Target, an Imm33-like domain-containing protein from Hymenobacter: MAGFESFVEAQQQVCAAFDVEWKPFGFDAIVGVSRNLGQVPPTHGLRLVSEQDGVEWFLWSGEYTDADDFFEPVHASHLIERAPKVIRYLALSSGFRFLIDDAGYEDVWFDEALLLP

Starting binder, a 90-residue minibinder: MKSTSSNFKNALARVKAIGQAQAIEIYFDRAKRLIKDLLPVASPEDREVLEEMLSLIDSFESSGDQSFDDQMEFPIKLRKEAKKLKKKAK

The two are predicted to dock like this:
Amino acid sequence: MAGFESFVEAQQQVCAAFDVEWKPFGFDAIVGVSRNLGQVPPTHGLRLVSEQDGVEWFLWSGEYTDADDFFEPVHASHLIERAPKVIRYLALSSGFRFLIDDAGYEDVWFDEALLLP
Amino acid sequence: MKSTSSNFKNALARVKAIGQAQAIEIYFDRAKRLIKDLLPVASPEDREVLEEMLSLIDSFESSGDQSFDDQMEFPIKLRKEAKKLKKKAK
């Protein structure tokens, strides 16, 4: 419980910083993650728009590749162990991207291309 | 379940359509944007540094030496340096 409340507070702080209305992001939601997520810096995330309760967040570490097995679908609860530092960004709306490293670097921005069908 | 797999495959196709080239360009675009936002409010001394940073980015983008580590580390380093100048401007 204390860990969950801490993530909610962090999500609320990030949403406030970027003028996004906070809406809860549930741990049973499916996200796409690279197999090496959390193992190497940096870590990226992007949120697509979904029309049918599809997967919206894609998260990867290190170099992005187009390999068919680069991303795997997992429940967001897996991030508690694999990459807890990304959870605070997951309440940002579709169109947001982030880039973080292990040394406190943080860049968060909106990318209108993510909203296109 | 098959609906989860279908939803994931559809979303994955969209991520791939965004493309690796856009991901690479984003590192440089993020650094350039911060530097350009700082230029009009920078001191003359800091402006010279910021203009040099832009020149270095252009030189780096035109070179053939573009490993992933270089493409990621260089613009991140420059963006960190520009943030230090932002603090001084206040």

The site spans several strands of the target and the loops around them. Helix 1 of the binder lies along a largely hydrophobic patch formed by target Leu48, Val55, Phe58, Tyr64 and Phe71. Helices 2 and 4 cover a second patch, where target His44, Leu99, Tyr105 and Trp109 mix with the acidic Asp101 and Asp107. Every structure and binding outcome described here is computed rather than measured.

## Variant 1: Arg30→Glu + Arg79→Tyr

Both binder arginines form salt bridges with target Asp107. Arg30, in helix 2, also rests against target Trp109, and Arg79, in helix 4, against Tyr105. With both replaced, the modelled interface deteriorates sharply, and no reliable binding pose emerges. Asp107 probably suffers from losing its positive partners while gaining a negative neighbour, although the two substitutions cannot be judged separately.

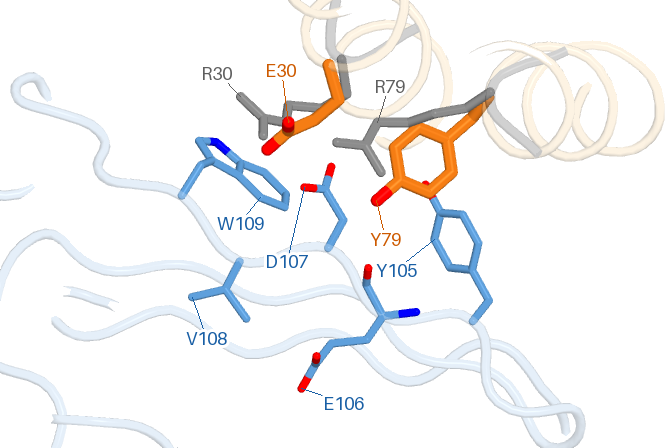
Arg30→Glu + Arg79→Tyr overlaid on the earlier pose near target Tyr105, Asp107 and Trp109, with old side chains gray, new ones orange and target residues blue. Throughout, dashed lines are the polar contacts of just the one model drawn; the text counts only contacts that most of the models share.

## Variant 2: Gly19→Ile

Binder Gly19, in helix 1, has no side chain and makes no lasting contact with the target. With isoleucine here, predicted affinity increases, and this becomes the best design so far.

Ile19 nestles against target Trp60, Tyr64 and Phe71. Nearby, binder Val15 shifts from target Leu48 to Leu46, and binder Lys16 loses its hydrogen bond to the Asp66 backbone and its salt bridge with Asp68. Burying a hydrophobic group among aromatic rings apparently outweighs those polar losses. Replacing a flexible glycine may also steady the helix.

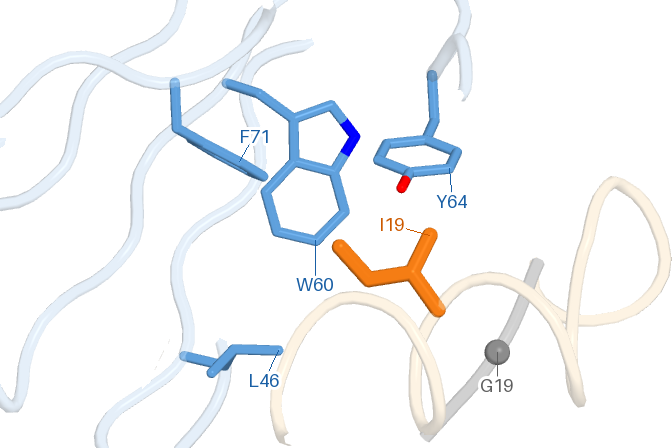
Gly19→Ile with target Leu46, Trp60, Tyr64 and Phe71.

## Variant 3: Ala11→Arg

The methyl group of binder Ala11, in helix 1, touches target Phe58. The arginine variant scores far below the best design so far and cannot be placed on the target with confidence. A long, charged side chain may be hard to fit beside this hydrophobic patch, but without a pose the cause is uncertain.

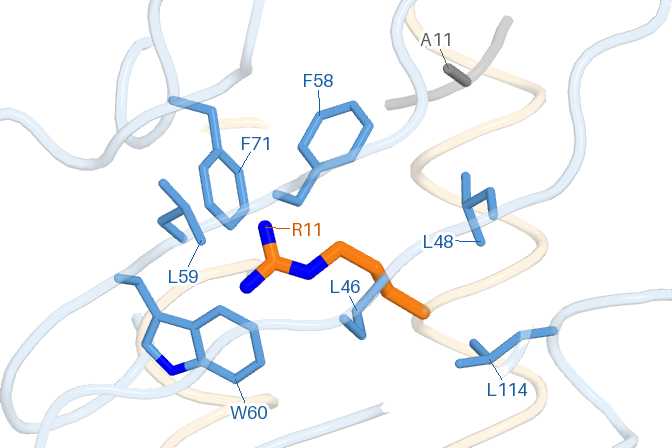
Ala11→Arg overlaid on the earlier pose near target Leu48, Phe58 and Trp60.

## Variant 4: Asn7→Asp + Lys80→Ile

Binder Asn7, in helix 1, lies against target Gly54. Lys80, in helix 4, pairs with target Asp101 and leans on Tyr105. The result is a large predicted loss, with no dependable pose. Isoleucine cannot form the salt bridge, and aspartate brings negative charge toward an already acidic target loop. Either could be responsible.

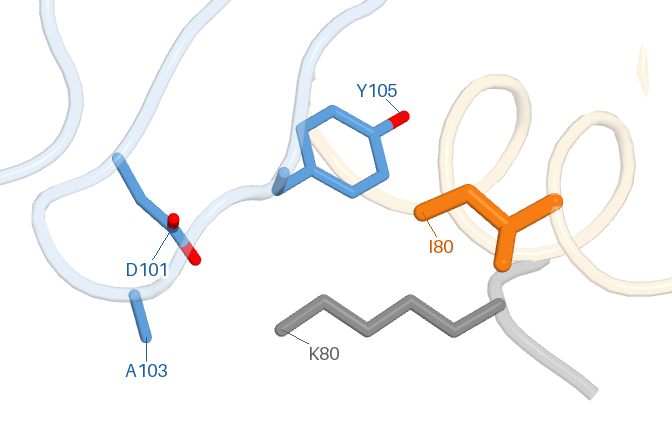
Lys80→Ile overlaid on the earlier pose near target Asp101 and Tyr105.

## Variant 5: Arg79→His

This substitution alters only binder Arg79, which contacts target Tyr105 and forms a salt bridge with Asp107. Predicted affinity decreases steeply, and the binder's position becomes uncertain. Histidine is shorter than arginine and mostly uncharged at neutral pH, so it probably offers neither the reach nor the charge that Asp107 calls for.

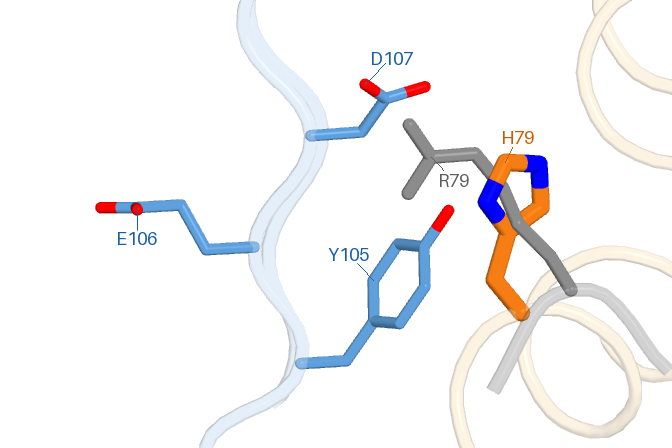
Arg79→His with target Tyr105, Glu106 and Asp107.

## Variant 6: Phe8→Leu

The ring of binder Phe8, in helix 1, sits among target Val55, Phe58, Phe71, Glu72 and Pro73. With leucine, the modelled interface deteriorates severely and no convincing complex forms. Hydrophobicity alone seems insufficient: leucine is smaller and lacks the flat aromatic face that fits against the target's rings.

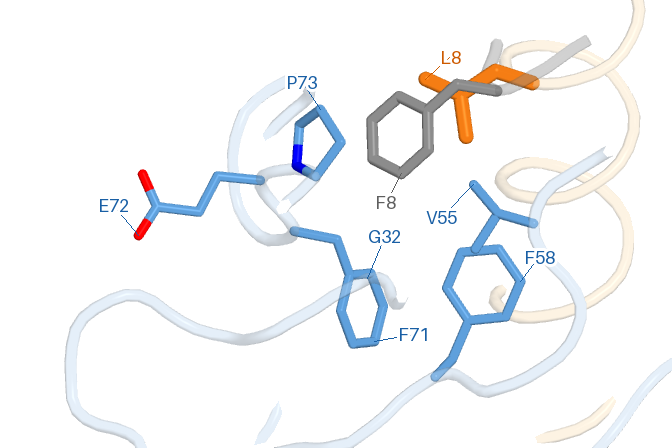
Phe8→Leu with target Val55, Phe58, Phe71 and Pro73.

## Variant 7: Gln20→Met

In the best design so far, binder Gln20 in helix 1 makes a hydrogen bond to target Asp66. Methionine brings a large predicted loss and leaves the pose unresolved. Its size is similar, but it cannot donate a hydrogen bond, which suggests that the amide matters beside this acidic loop.

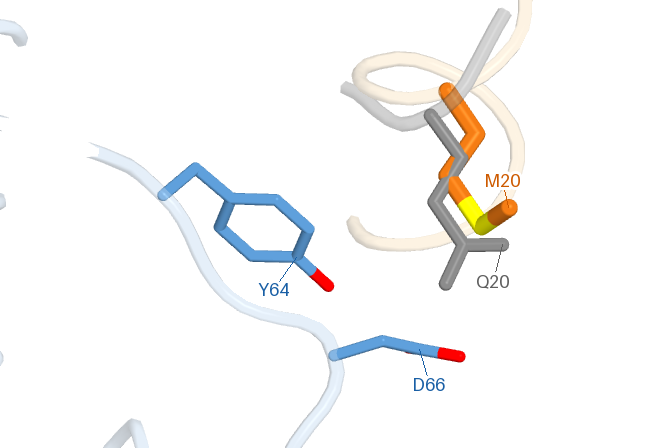
Gln20→Met with target Tyr64 and Asp66.

## Variant 8: Ala11→Gly + Phe68→Leu

Binder Ala11 touches target Phe58, while Phe68, in helix 4, lies over target Gly62 and Glu63. The variant scores far below the best design so far, without a trustworthy pose. Both substitutions remove contact surface, and glycine tends to loosen a helix, but their shares of the loss are unknown.

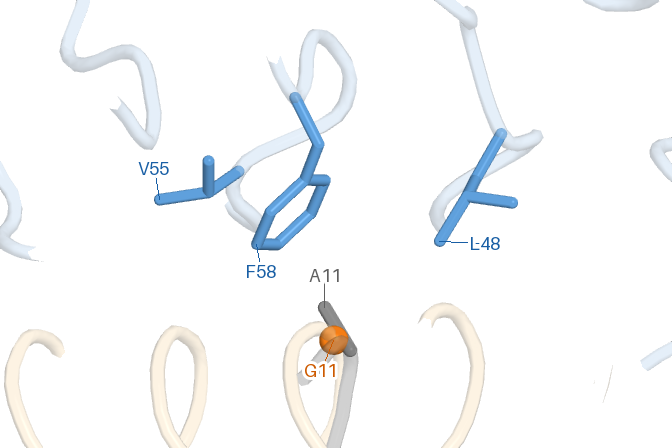
Ala11→Gly with target Leu48, Val55 and Phe58.

## Variant 9: Arg30→His

Here binder Arg30, which pairs with target Asp107 and lies along Trp109, is changed on its own. Predicted affinity falls heavily, and the model finds no secure placement. Arginine can lay its long side chain against tryptophan while presenting a charge to aspartate, and histidine probably cannot do both.

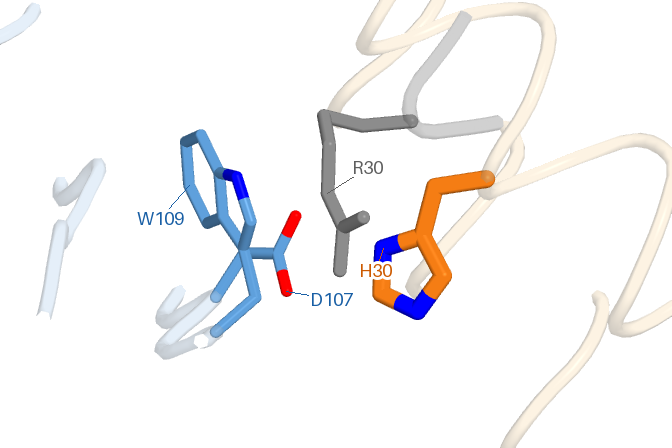
Arg30→His overlaid on the earlier pose near target Asp107 and Trp109.

## Variant 10: Phe8→Tyr + Arg30→Asn

Binder Phe8 occupies the pocket around target Phe58 and Phe71, and Arg30 engages target Asp107 and Trp109. A large predicted loss follows, again with no reliable pose. Given variant 9, removing the arginine could be enough to explain it. The tyrosine hydroxyl might also crowd the pocket, but this pair cannot show that.

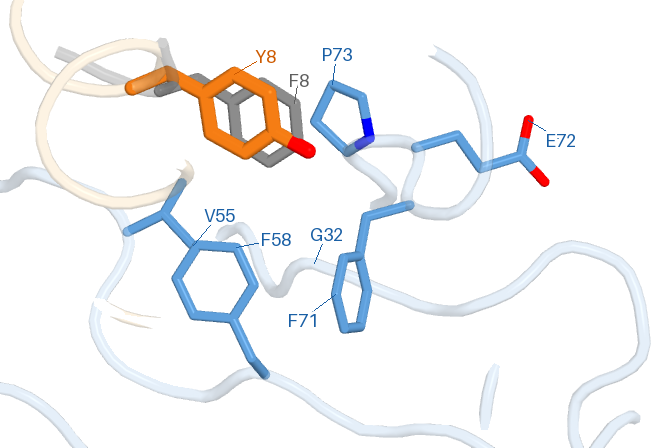
Phe8→Tyr with target Val55, Phe58, Phe71 and Pro73.

## Variant 11: Lys83→Leu

Binder Lys83, in helix 4, donates a hydrogen bond to the backbone of target Glu106. The leucine variant scores above the best design so far and replaces it, so Leu83 is carried forward with Ile19.

Leu83 makes no persistent contact with the target, so the contacts do not explain the gain. Leucine's preference for helices could contribute. The lysine's hydrogen bond, at least, appears dispensable.

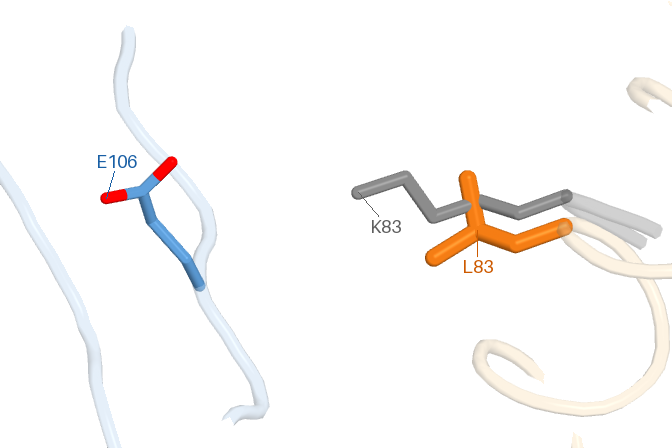
Lys83→Leu with target Glu106.

## Variant 12: Ala11→Arg + Phe68→Tyr

In the design carrying Ile19 and Leu83, binder Ala11 still touches target Phe58, and Phe68 still covers target Gly62 and Glu63. The modelled interface improves, and both substitutions are kept.

Arg11 extends along target Leu48, Glu51 and Phe58, forms hydrogen bonds to the backbone of Val49 and Val55, and makes a salt bridge with Glu51. Its hydrocarbon stem suits the hydrophobic patch, while its charged tip suits the loop beyond. Tyr68 keeps the contact with Glu63 but not Gly62.

The arginine's network is a plausible source of the gain, yet the same substitution gave a large predicted loss in variant 3. Its effect therefore seems to depend on Tyr68, Leu83 or both, and neither new residue can take sole credit.

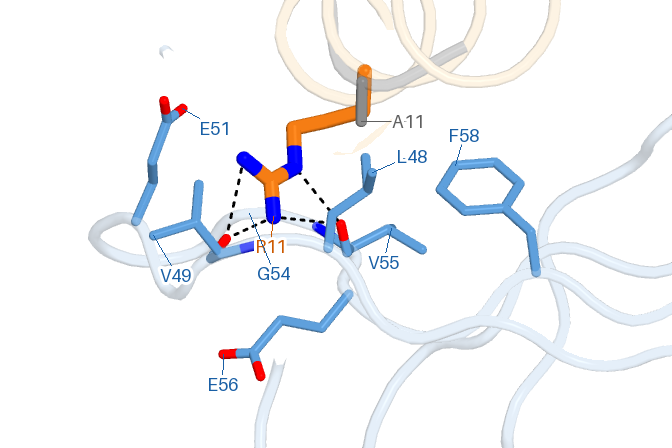
Ala11→Arg with target Leu48, Val49, Glu51, Val55 and Phe58.

## Variant 13: Ile76→Val

Binder Ile76, in helix 4, rests against target Tyr105, and valine is smaller by one carbon. Predicted affinity decreases substantially.

Val76 still reaches Tyr105, but binder Arg79 no longer lies against that ring, and binder Gln20 loses its packing with target Tyr64. Binder Asp69 also comes close to target Glu63, a like charge. The smaller side chain may let helix 4 settle differently, disturbing contacts well beyond the substitution.

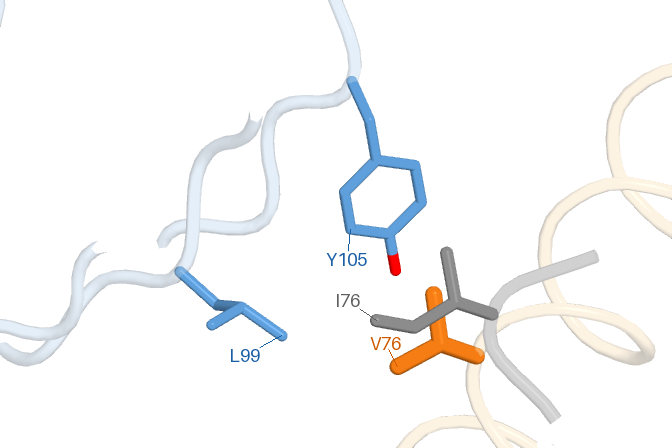
Ile76→Val with target Leu99 and Tyr105.

## Variant 14: Lys2→Leu

Binder Lys2 lies in the loop before helix 1 and has no regular partner on the target. With leucine, predicted affinity is essentially unchanged, and the substitution is not kept. Leu2 does reach target Pro73, but a peripheral contact from a presumably mobile chain end seems to add little.

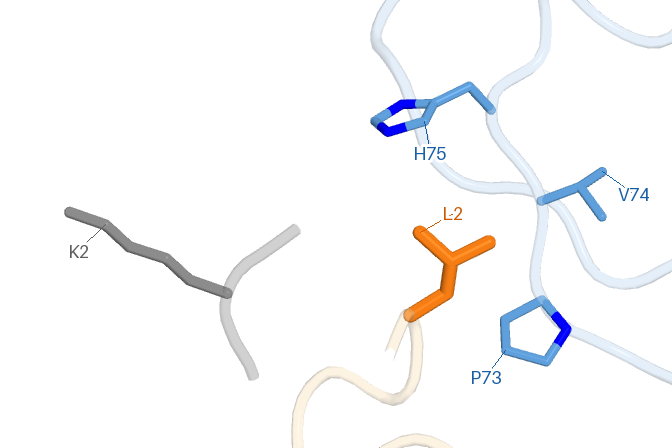
Lys2→Leu near target Pro73, Val74 and His75, with the old binder overlaid on the new pose.

## Variant 15: Ser6→Leu + Lys80→Tyr

Binder Ser6, in helix 1, makes no sustained contact, whereas Lys80 forms a salt bridge with target Asp101 and touches Tyr105. The modelled interface deteriorates markedly.

Leu6 finds no partner either, and Tyr80 only grazes Asp101. Elsewhere, binder Gln20 parts from target Tyr64, binder Gln22 loses its hydrogen bond to target Arg97, and binder Tyr27 leaves target Leu99. The missing salt bridge is the likelier cause, in keeping with variant 4, although neither variant changes Lys80 alone.

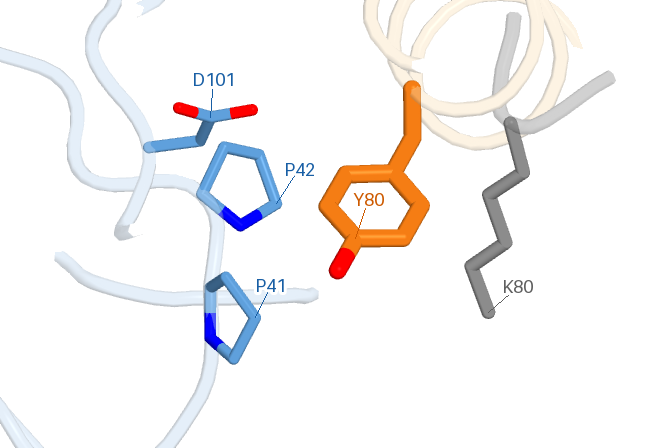
Lys80→Tyr near target Pro41, Pro42 and Asp101, with the old binder overlaid on the new pose.

## Variant 16: Arg79→His

The substitution from variant 5 returns in the design carrying Arg11, Ile19, Tyr68 and Leu83. Here binder Arg79 makes a hydrogen bond to target Tyr105 as well as its contacts with that ring and Asp107. The variant scores far below the best design so far, and no credible pose is found. The gains made elsewhere apparently cannot compensate for this arginine.

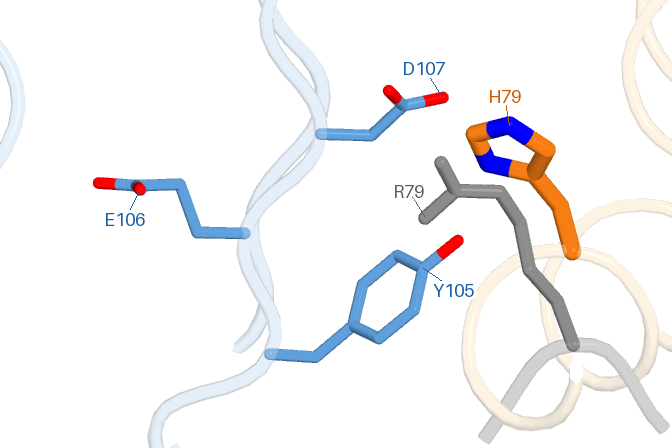
Arg79→His overlaid on the earlier pose near target Tyr105, Glu106 and Asp107.

## Variant 17: Arg79→His + Lys80→Tyr

These neighbouring binder residues form salt bridges with target Asp107 and Asp101, respectively, and both touch Tyr105. Replacing them together produces a large predicted loss.

A pose does form, with His79 against target Leu99 and Tyr80 against Pro42, but both salt bridges are gone. Binder Gln20, Tyr68 and Met72 also lose their packing with target Tyr64, Glu63 and Pro42, respectively. The new ring contacts seem a poor exchange for the charge pairs.

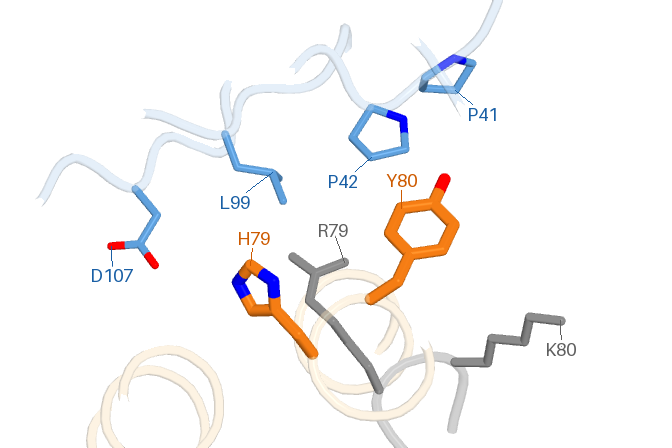
Arg79→His + Lys80→Tyr near target Pro42, Leu99 and Asp107, with the old binder overlaid on the new pose.

## The final design

The best design overall is variant 12, which combines Ala11→Arg + Gly19→Ile + Phe68→Tyr + Lys83→Leu. It scores far above the starting binder, and its interface is predicted with confidence.

Final binder: MKSTSSNFKNRLARVKAIIQAQAIEIYFDRAKRLIKDLLPVASPEDREVLEEMLSLIDSFESSGDQSYDDQMEFPIKLRKEALKLKKKAK

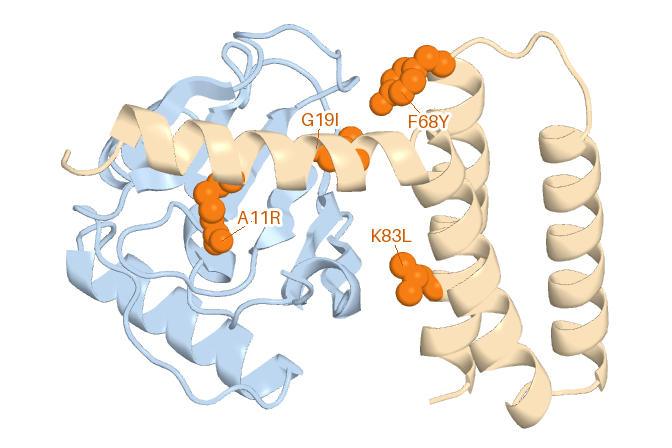
The final complex, with the target pale blue, the binder pale orange and side chains that differ from the start shown as orange spheres.

## What this target wants from a binder

On helix 1, the predictions favor filling the target's aromatic patch. Binder position 8 prefers phenylalanine to leucine beside target Phe58 and Phe71, and position 19 benefits from a hydrophobic side chain such as isoleucine against Trp60, Tyr64 and Phe71. At the polar rim, Gln20 supplies a hydrogen bond to target Asp66. Arg11 can reach target Glu51 and the nearby backbone, but is favored only in the company of Tyr68 and Leu83.

On helices 2 and 4, the predictions favor long, positive side chains facing the target's aspartates: Arg30 and Arg79 for Asp107 and, less certainly, Lys80 for Asp101. Position 76 does better with isoleucine than valine against target Tyr105. In the final model, binder Ile26 against target Trp109, and binder Tyr27 against His44 and Leu99, complete this patch, though neither is varied.

The models argue against shrinking the hydrophobic anchors, trading the salt bridges for neutral or acidic residues, and replacing the amide at position 20 with a nonpolar group. An extra hydrophobic contact at the binder's loose end brings no predicted benefit, whereas one among the target's aromatic rings does.